The target is the Activator of Hsp90 ATPase homologue 1/2-like C-terminal domain-containing protein from Bacteroidota.

Target sequence: MITKETVFTKDTENKKITVVRSFDAPLADVWEAWTNPEILDKWWAPKPYRAETREMNFTEGGRWIYAMIGPQGDSSLCKEEFRTIVTEESITNKVSFCDEAYNDNPDFPLMYWNKGFAANGDATTVNIEINFDSEQDLQTIITMGFEEGFKMGLGNLDELLSSRD

Starting minibinder: MEIPEMLKELLRLMVKLYKNEMTVLAKMGADYFAKLAKSVKLSKEEVEEIKEELKEFAKIKPDDAEEFKKLLEEAENR

Backbone model:
């Protein structure tokens, strides 16, 4: 029995957040859910918000541009730029908030993600490290409610993966 | 960071988000503000400090600021 608890750790001194979560699903299914924009759009955003992919090129040097869309139809853009991809094993990427021309918004933090995926029996563990340029950038992301929002998104993924059975 | 300090920082961040036309992220911040305020007991002093920070936000979103004042008063009386 795999616990569905998210282990969320803030390491302010080292400017890092670590998130560990297991999913009761095979590695290939979890990998697809984290890399296929049609599936990402279903779970990535905390309710009542939704993600809508505008561009996805899942390759090293490619990017994922998506809108976070509110219940009233307004949106803000986010961008992930893929650095390294090892299929069903790891992804490193830079995350930024961006403008309508897909340029980074310099007034907001950059996030440097390292996502690891590992089979654990019939389940999959996702281990994420997020590094920041400064303690202030880390604190800004926490203050925006990242921990709560990301935990809700991970819960959405649990529900999605459970409904396939 | 303690919740009273997070509430003040979040108000400053929401002002910054609105000024940068990042309205969805600002609204998500407002939802988070409400959630935190509903979950906490605040002292009278903490409420007055947060209300002081609320003044800049009120210039942009006065109706939301009134709703936040009510939530802070509820947190004080909790």
């Amino acid at each position: 029995m795999i616990t569905k608890e998210t282990v969320f750790t803030k390491d302010t001194e080292n400017k890092k957040i670590t998130v560990v979560r297991s999913f009761d699903a095979p590695l290939a299914d979890v990998w697809e859910a984290w890399t296929n924009p049609e599936i990402l759009d279903k779970w990535w955003a905390p309710k009542p918000y939704r993600a809508e992919t505008r561009e996805m090129n899942f390759t090293e040097g490619g990017r994922w541009i998506y809108a976070m869309i509110g219940p009233q139809g307004d949106s803000s853009l986010c961008k992930e730029e893929f650095r390294t991809i090892v299929t069903e094993e790891s992804i490193t990427n830079k995350v930024s908030f961006c403008d309508e021309a897909y340029n980074d918004n310099p007034d907001f933090p950059l996030m440097y993600w390292n996502k690891g995926f590992a089979a654990n029996g019939d389940a999959t563990t996702v281990n994420i490290e997020i590094n920041f340029d400064s303690e202030q950038d880390l604190q800004t992301i926490i203050t925006m409610g990242f921990e709560e929002g990301f935990k809700m998104g991970l819960g959405n993924l649990d529900e999605l993966l459970s409904s396939r059975d | 960071m303690e919740i009273p300090e997070m509430l003040k920082e979040l108000l400053r961040l929401m002002v910054k988000l609105y000024k940068n036309e990042m309205t969805v992220l600002a609204k998500m911040g407002a939802d988070y503000f409400a959630k935190l305020a509903k979950s906490v007991k605040l002292s009278k002093e903490e409420v007055e400090e947060i209300k002081e920070e609320l003044k800049e936000f009120a210039k942009i979103k006065p109706d939301d600021a009134e709703e936040f004042k009510k939530l802070l008063e509820e947190a004080e009386n909790r």

All structures and binding effects here come from computation, not from measurement.

## Trial 1: L25->F

L25, in the binder's helix 2, rests against target S76 and F97. In the prediction, L25->F appears highly beneficial to binding, and this becomes the best design so far. The phenylalanine keeps both neighbors and also reaches target M68, C78 and M144. The larger ring probably fills a mostly hydrophobic pocket that leucine leaves partly empty.

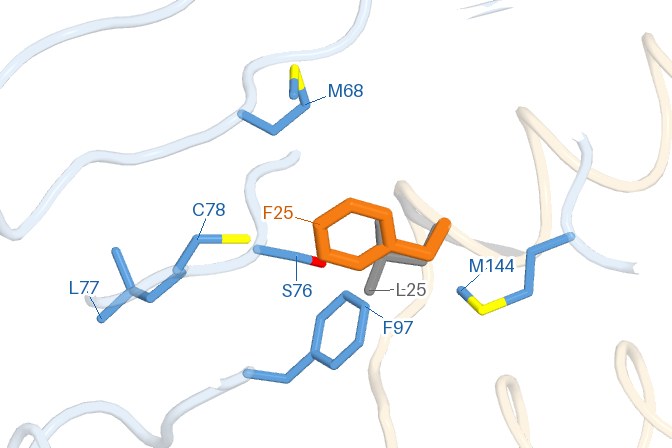
L25->F among target M68, S76, C78, F97 and M144, with the old side chain gray, the new one orange and target residues blue. Dashes in these pictures mark polar contacts in a single prediction; the text counts only contacts that most of the models share.

## Trial 2: L10->Y

Binder L10, in helix 1, lies against target T143. With L10->Y, predicted binding deteriorates sharply versus the best design so far, so leucine stays. Tyrosine still meets T143, but binder L13 loses target T140 while binder Y32 picks up target M144. That suggests the bulky ring shifts how the helices sit on the target.

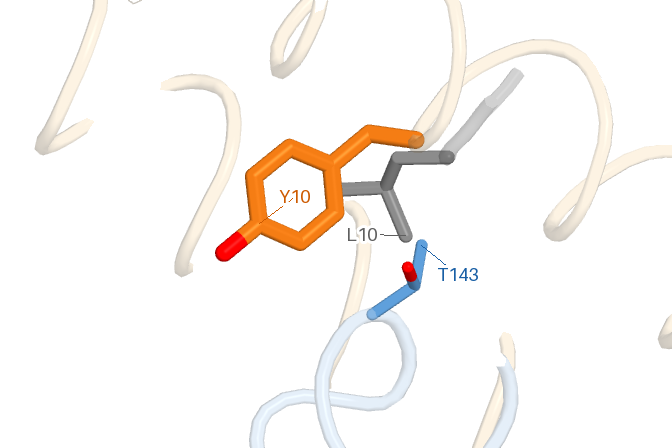
L10->Y beside target T143.

## Trial 3: M22->W

Here M22->W changes a binder loop residue that touches target F97 and F108. Modelled binding is greatly diminished, and the mutation is dropped. Tryptophan keeps those partners and adds target S76, C98 and N105, so a longer contact list is no guarantee of improvement. Flexible methionine may fit against the aromatic rings more comfortably than a rigid indole.

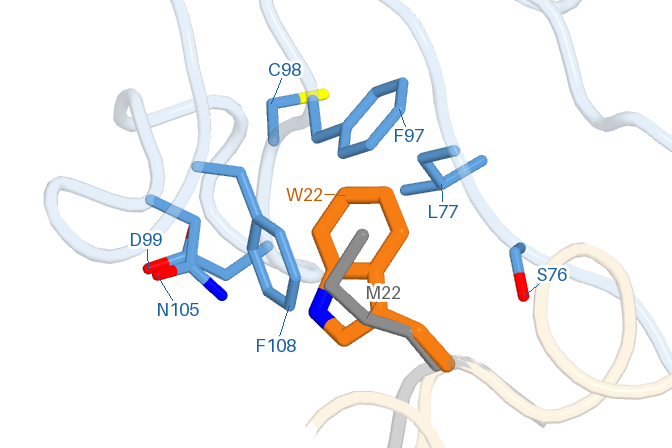
M22->W with target S76, F97, C98, N105 and F108.

## Trial 4: K35->N

K35, in binder helix 2, forms a salt bridge with target E148. The computed effect of K35->N on binding is essentially null, and lysine is retained. Asparagine makes no lasting target contact. The bridge seems to be worth little, as is common when water competes for both charges.

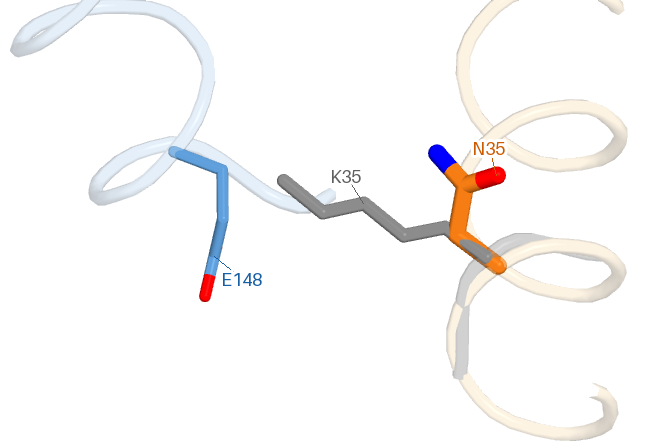
K35->N near target E148.

## Trial 5: F25->H

Binder F25 sits among target M68, S76, C78, F97 and M144. F25->H comes out as affinity-reducing in the prediction, so phenylalanine stays. Histidine holds only F97 and M144, and binder V24 loses its packing against target S76. A smaller, polar ring is probably a poorer match for this greasy pocket.

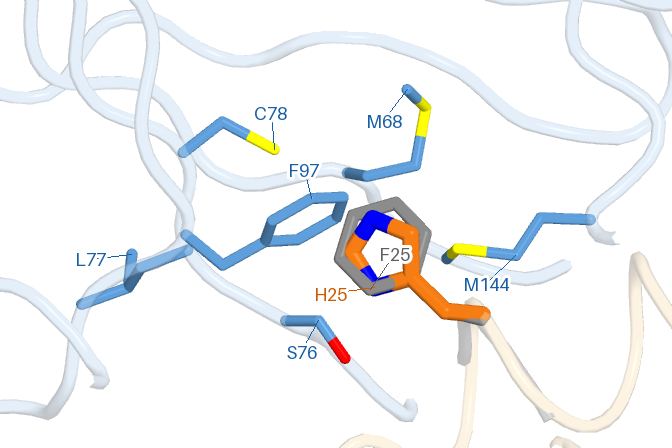
F25->H among target M68, S76, C78, F97 and M144.

## Trial 6: D31->S

D31, in binder helix 2, hydrogen-bonds to target Y49. The D31->S mutation is predicted to be about neutral for affinity and is not carried forward. The shorter serine has no stable contact with the target, which implies that this hydrogen bond contributes little.

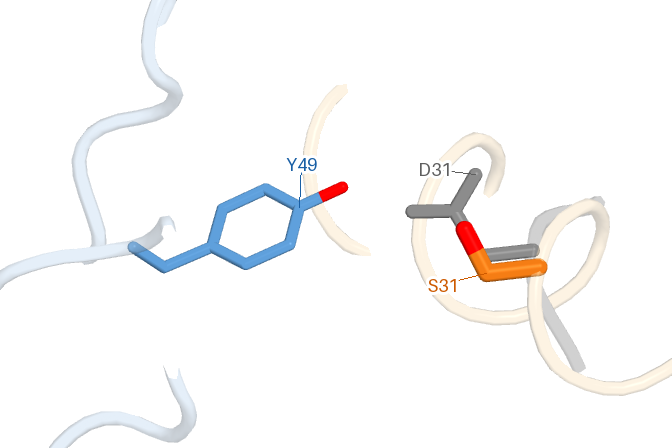
D31->S near target Y49.

## Trial 7: F25->M

This trial puts a flexible chain in place of the binder ring that contacts target M68, S76, C78, F97 and M144. F25->M appears detrimental to modelled binding, and F25 remains. Methionine reaches M68, S76 and F97 but misses C78 and M144. Taken with leucine and histidine, this suggests the pocket rewards bulk and nonpolar character together.

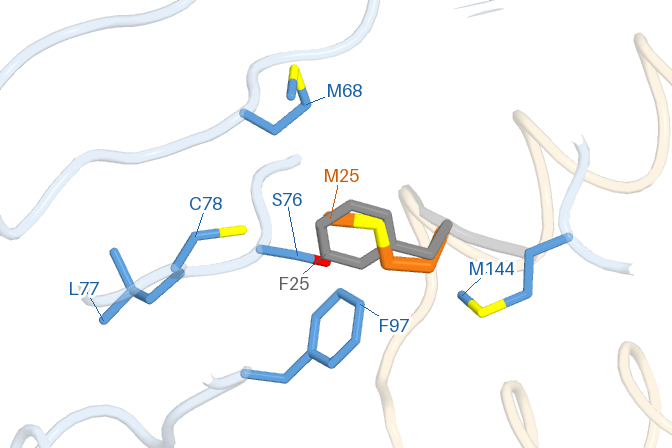
F25->M surrounded by target M68, S76, C78, F97 and M144.

## Trial 8: L13->I

Binder L13, in helix 1, leans on T140, T143 and M144 of a target helix. With L13->I, predicted binding improves, and the best design so far now carries both I13 and F25.

Isoleucine touches the same residues. Elsewhere, binder E9 gains contact with target T143, and binder M28 loses a backbone hydrogen bond to target Y49. These changes don't clearly explain the gain, though branching closer to the backbone may give a snugger fit.

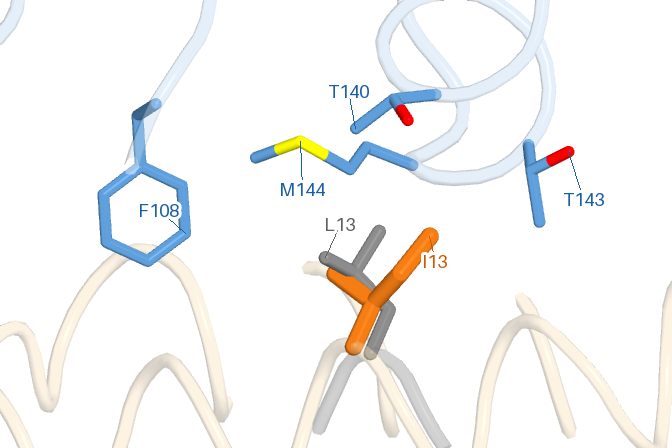
L13->I with target F108, T140, T143 and M144.

## Trial 9: L10->G

Here L10->G removes a binder side chain that rests on target T143. Computed binding is diminished, so L10 is kept. Glycine only grazes T143, and binder D31 loses its hydrogen bond to target Y49. A new hydrogen bond from binder E9 to target Q136 and renewed contact between binder F25 and target M144 do not compensate. Lost packing and glycine's low helix propensity are both plausible causes.

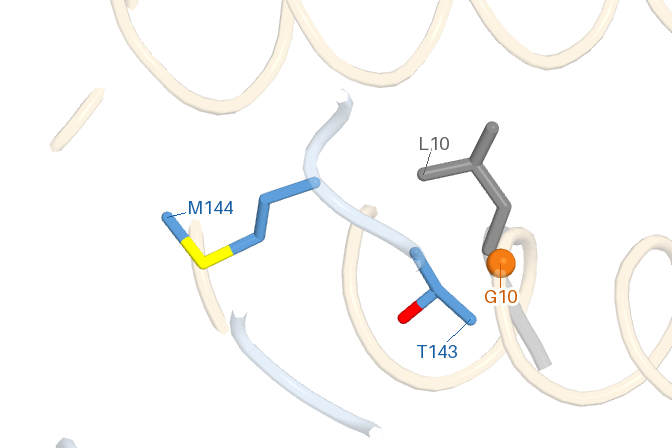
L10->G near target T143 and M144.

## Trial 10: N20->Q

N20, in binder helix 1, contacts target F108. The predicted effect of N20->Q on binding is negligible, and asparagine stays. Glutamine gives up F108, lies against target D107 and hydrogen-bonds to both D107 and target N105. This looks like an even trade, perhaps because the new bonds merely replace bonds to water.

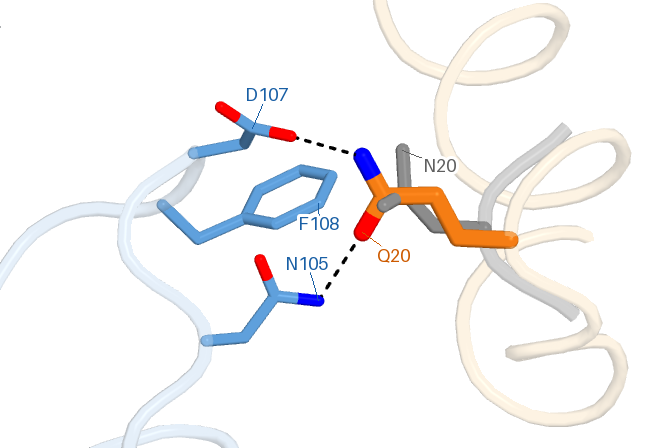
N20->Q with target N105, D107 and F108.

## Trial 11: V24->L

V24, early in binder helix 2, nestles among target Y49, M68, D74, S75 and S76, with a backbone hydrogen bond to S76. V24->L is computed to be strongly affinity-reducing and is discarded.

Leucine keeps that bond and reaches target I69, but no longer packs against S76. Binder T23 loses its hydrogen bond to target D74, and binder M28 loses target P46, although binder N20 and Y32 gain target D107 and M144, respectively. The longer side chain probably overfills a tight site and displaces its neighbors.

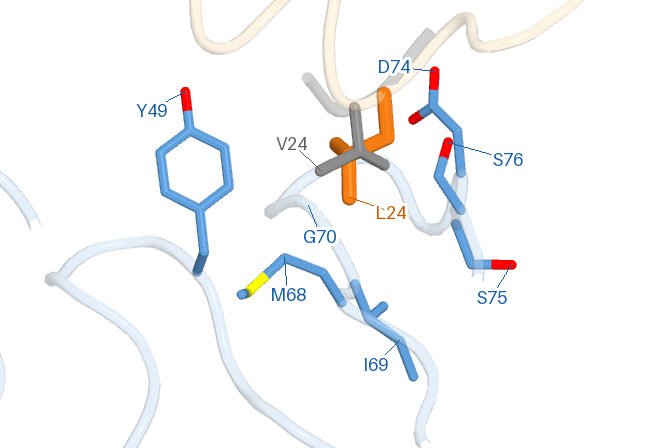
V24->L among target Y49, M68, I69, D74, S75 and S76.

## Trial 12: G29->Y

G29, in binder helix 2, just brushes target M144. The G29->Y mutation greatly reduces predicted affinity, so glycine is retained. The mutant cannot be placed reliably on the target, which leaves no new contacts to interpret. A reasonable guess is that the helix passes too close to the target here to admit a tyrosine.

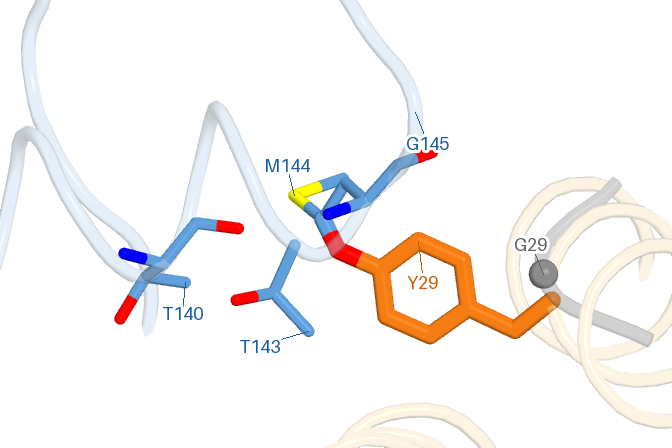
G29->Y with target T140, T143, M144 and G145.

## Trial 13: M22->N

Back in the binder loop, M22 lies against target F97 and F108. M22->N appears very detrimental to predicted binding and is not kept. Asparagine loses F97 and only skims target S76, N105 and F108, while binder N20 gains a hydrogen bond to target D107. Since tryptophan also fares badly, the site seems to need a nonpolar chain of moderate size.

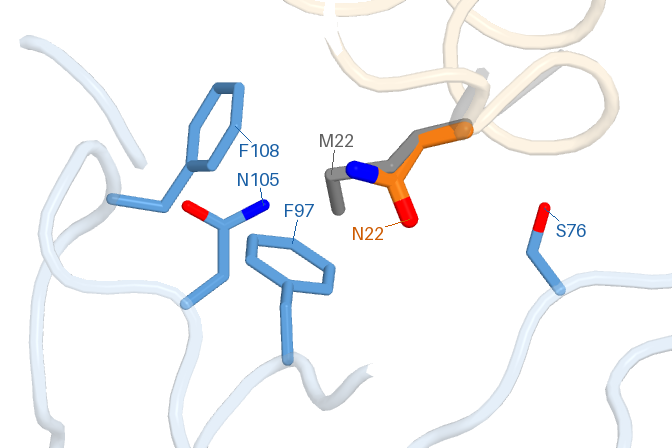
M22->N with target S76, F97, N105 and F108.

## Trial 14: A34->R

A34, in binder helix 2, has no persistent target contact. With A34->R, modelled binding holds about steady, and the best design so far is unchanged. Arginine finds no partner either, probably because it faces solvent. Binder F25 loses its contact with target C78 at no evident cost.

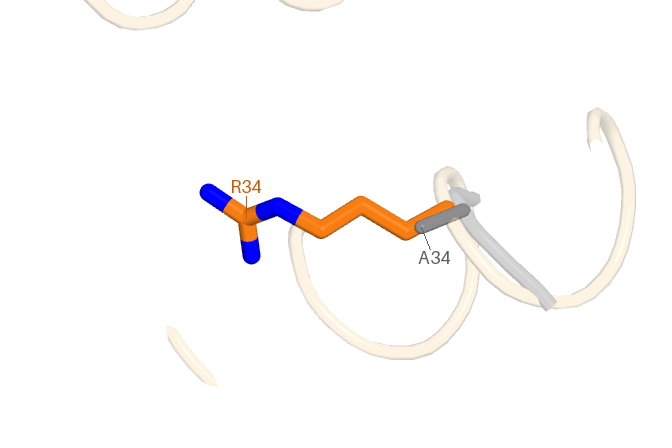
A34->R, with no target residue close enough to draw.

## Trial 15: L10->F

Here L10->F puts a phenyl ring where the binder's leucine meets target T143. Expected binding is much diminished, and leucine stays. Phenylalanine still touches T143, while binder D31 loses its hydrogen bond to target Y49. That bond looked dispensable in trial 6, so the contacts don't explain the drop. Given the similar result with tyrosine, ring bulk is the likelier problem.

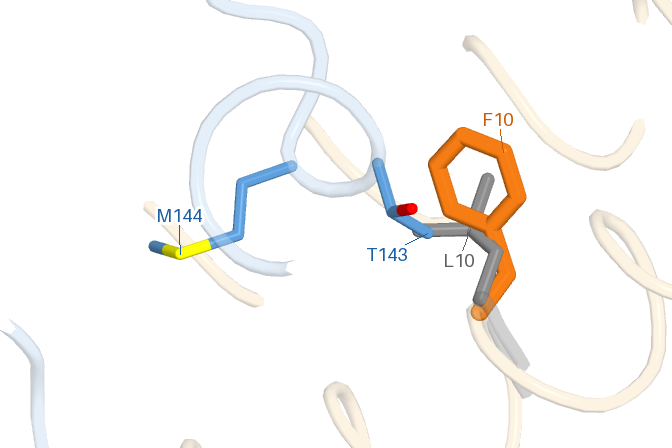
L10->F beside target T143 and M144.

## Trial 16: K51->L

K51 sits in binder helix 3, away from the target. The computed effect of K51->L on binding is about nil, and the mutation is not adopted. Leucine makes no target contact either, so the added hydrophobicity presumably has nothing to work with.

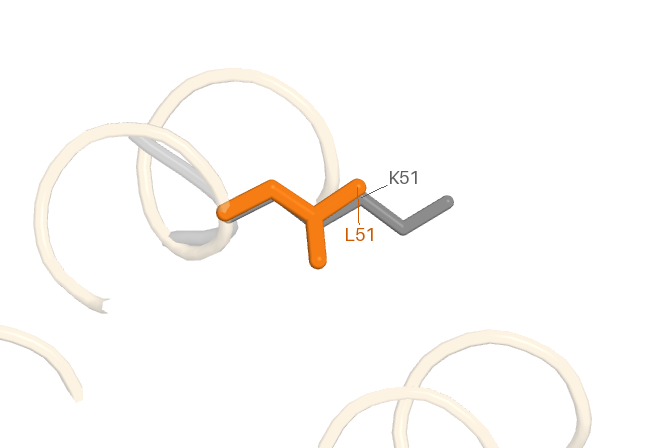
K51->L, with no target residue near enough to show.

## Trial 17: I13->T

Binder I13 contacts target T140, T143 and M144. I13->T is predicted to be strongly affinity-reducing, so isoleucine stays. Threonine retains only M144. It branches like isoleucine but is smaller and polar, which suggests branching helps only when there is enough nonpolar surface to span this patch.

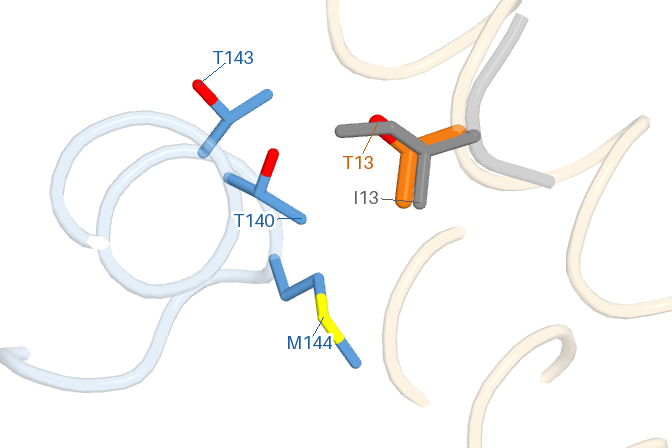
I13->T with target T140, T143 and M144.

## The resulting design

The best design overall carries L25->F and L13->I, and is predicted to bind far better than the starting minibinder.

Final sequence: MEIPEMLKELLRIMVKLYKNEMTVFAKMGADYFAKLAKSVKLSKEEVEEIKEELKEFAKIKPDDAEEFKKLLEEAENR

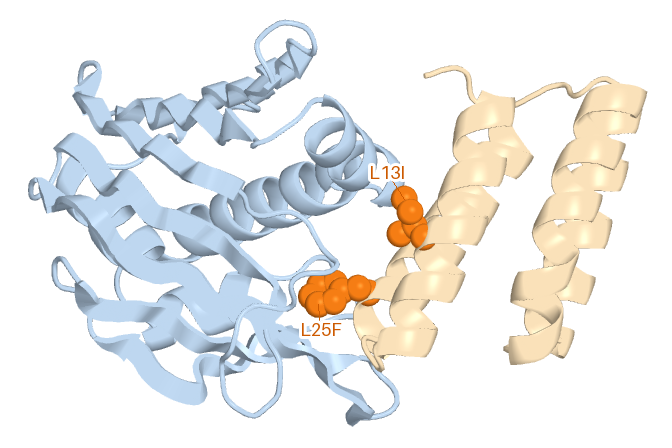
The final complex, with the target pale blue, the binder pale orange and the side chains from L13->I and L25->F as orange spheres.

## What this target wants

The predictions favor closely fitted hydrophobic side chains on binder helices 1 and 2 and the loop between them. Of the residues tried, position 25 does best with phenylalanine in the pocket around target M68, S76 and F97. Position 13 does best with isoleucine against target T140, T143 and M144. Methionine suits position 22 beside target F97 and F108, compact valine suits position 24 near target Y49 and M68, and leucine suits position 10 on target T143.

The predictions disfavor extra bulk where the fit already seems close: aromatic rings at binder positions 10, 22 and 29, or even leucine at 24. They also disfavor smaller or more polar replacements, such as glycine at 10, threonine at 13, asparagine at 22 and histidine or methionine at 25.

Single changes to the polar contacts at binder positions 20, 31 and 35 leave predicted binding about the same, as do those at the noncontacting positions 34 and 51. For this target, the models suggest getting the size and shape of the nonpolar contacts settled before adding hydrogen bonds or salt bridges around them.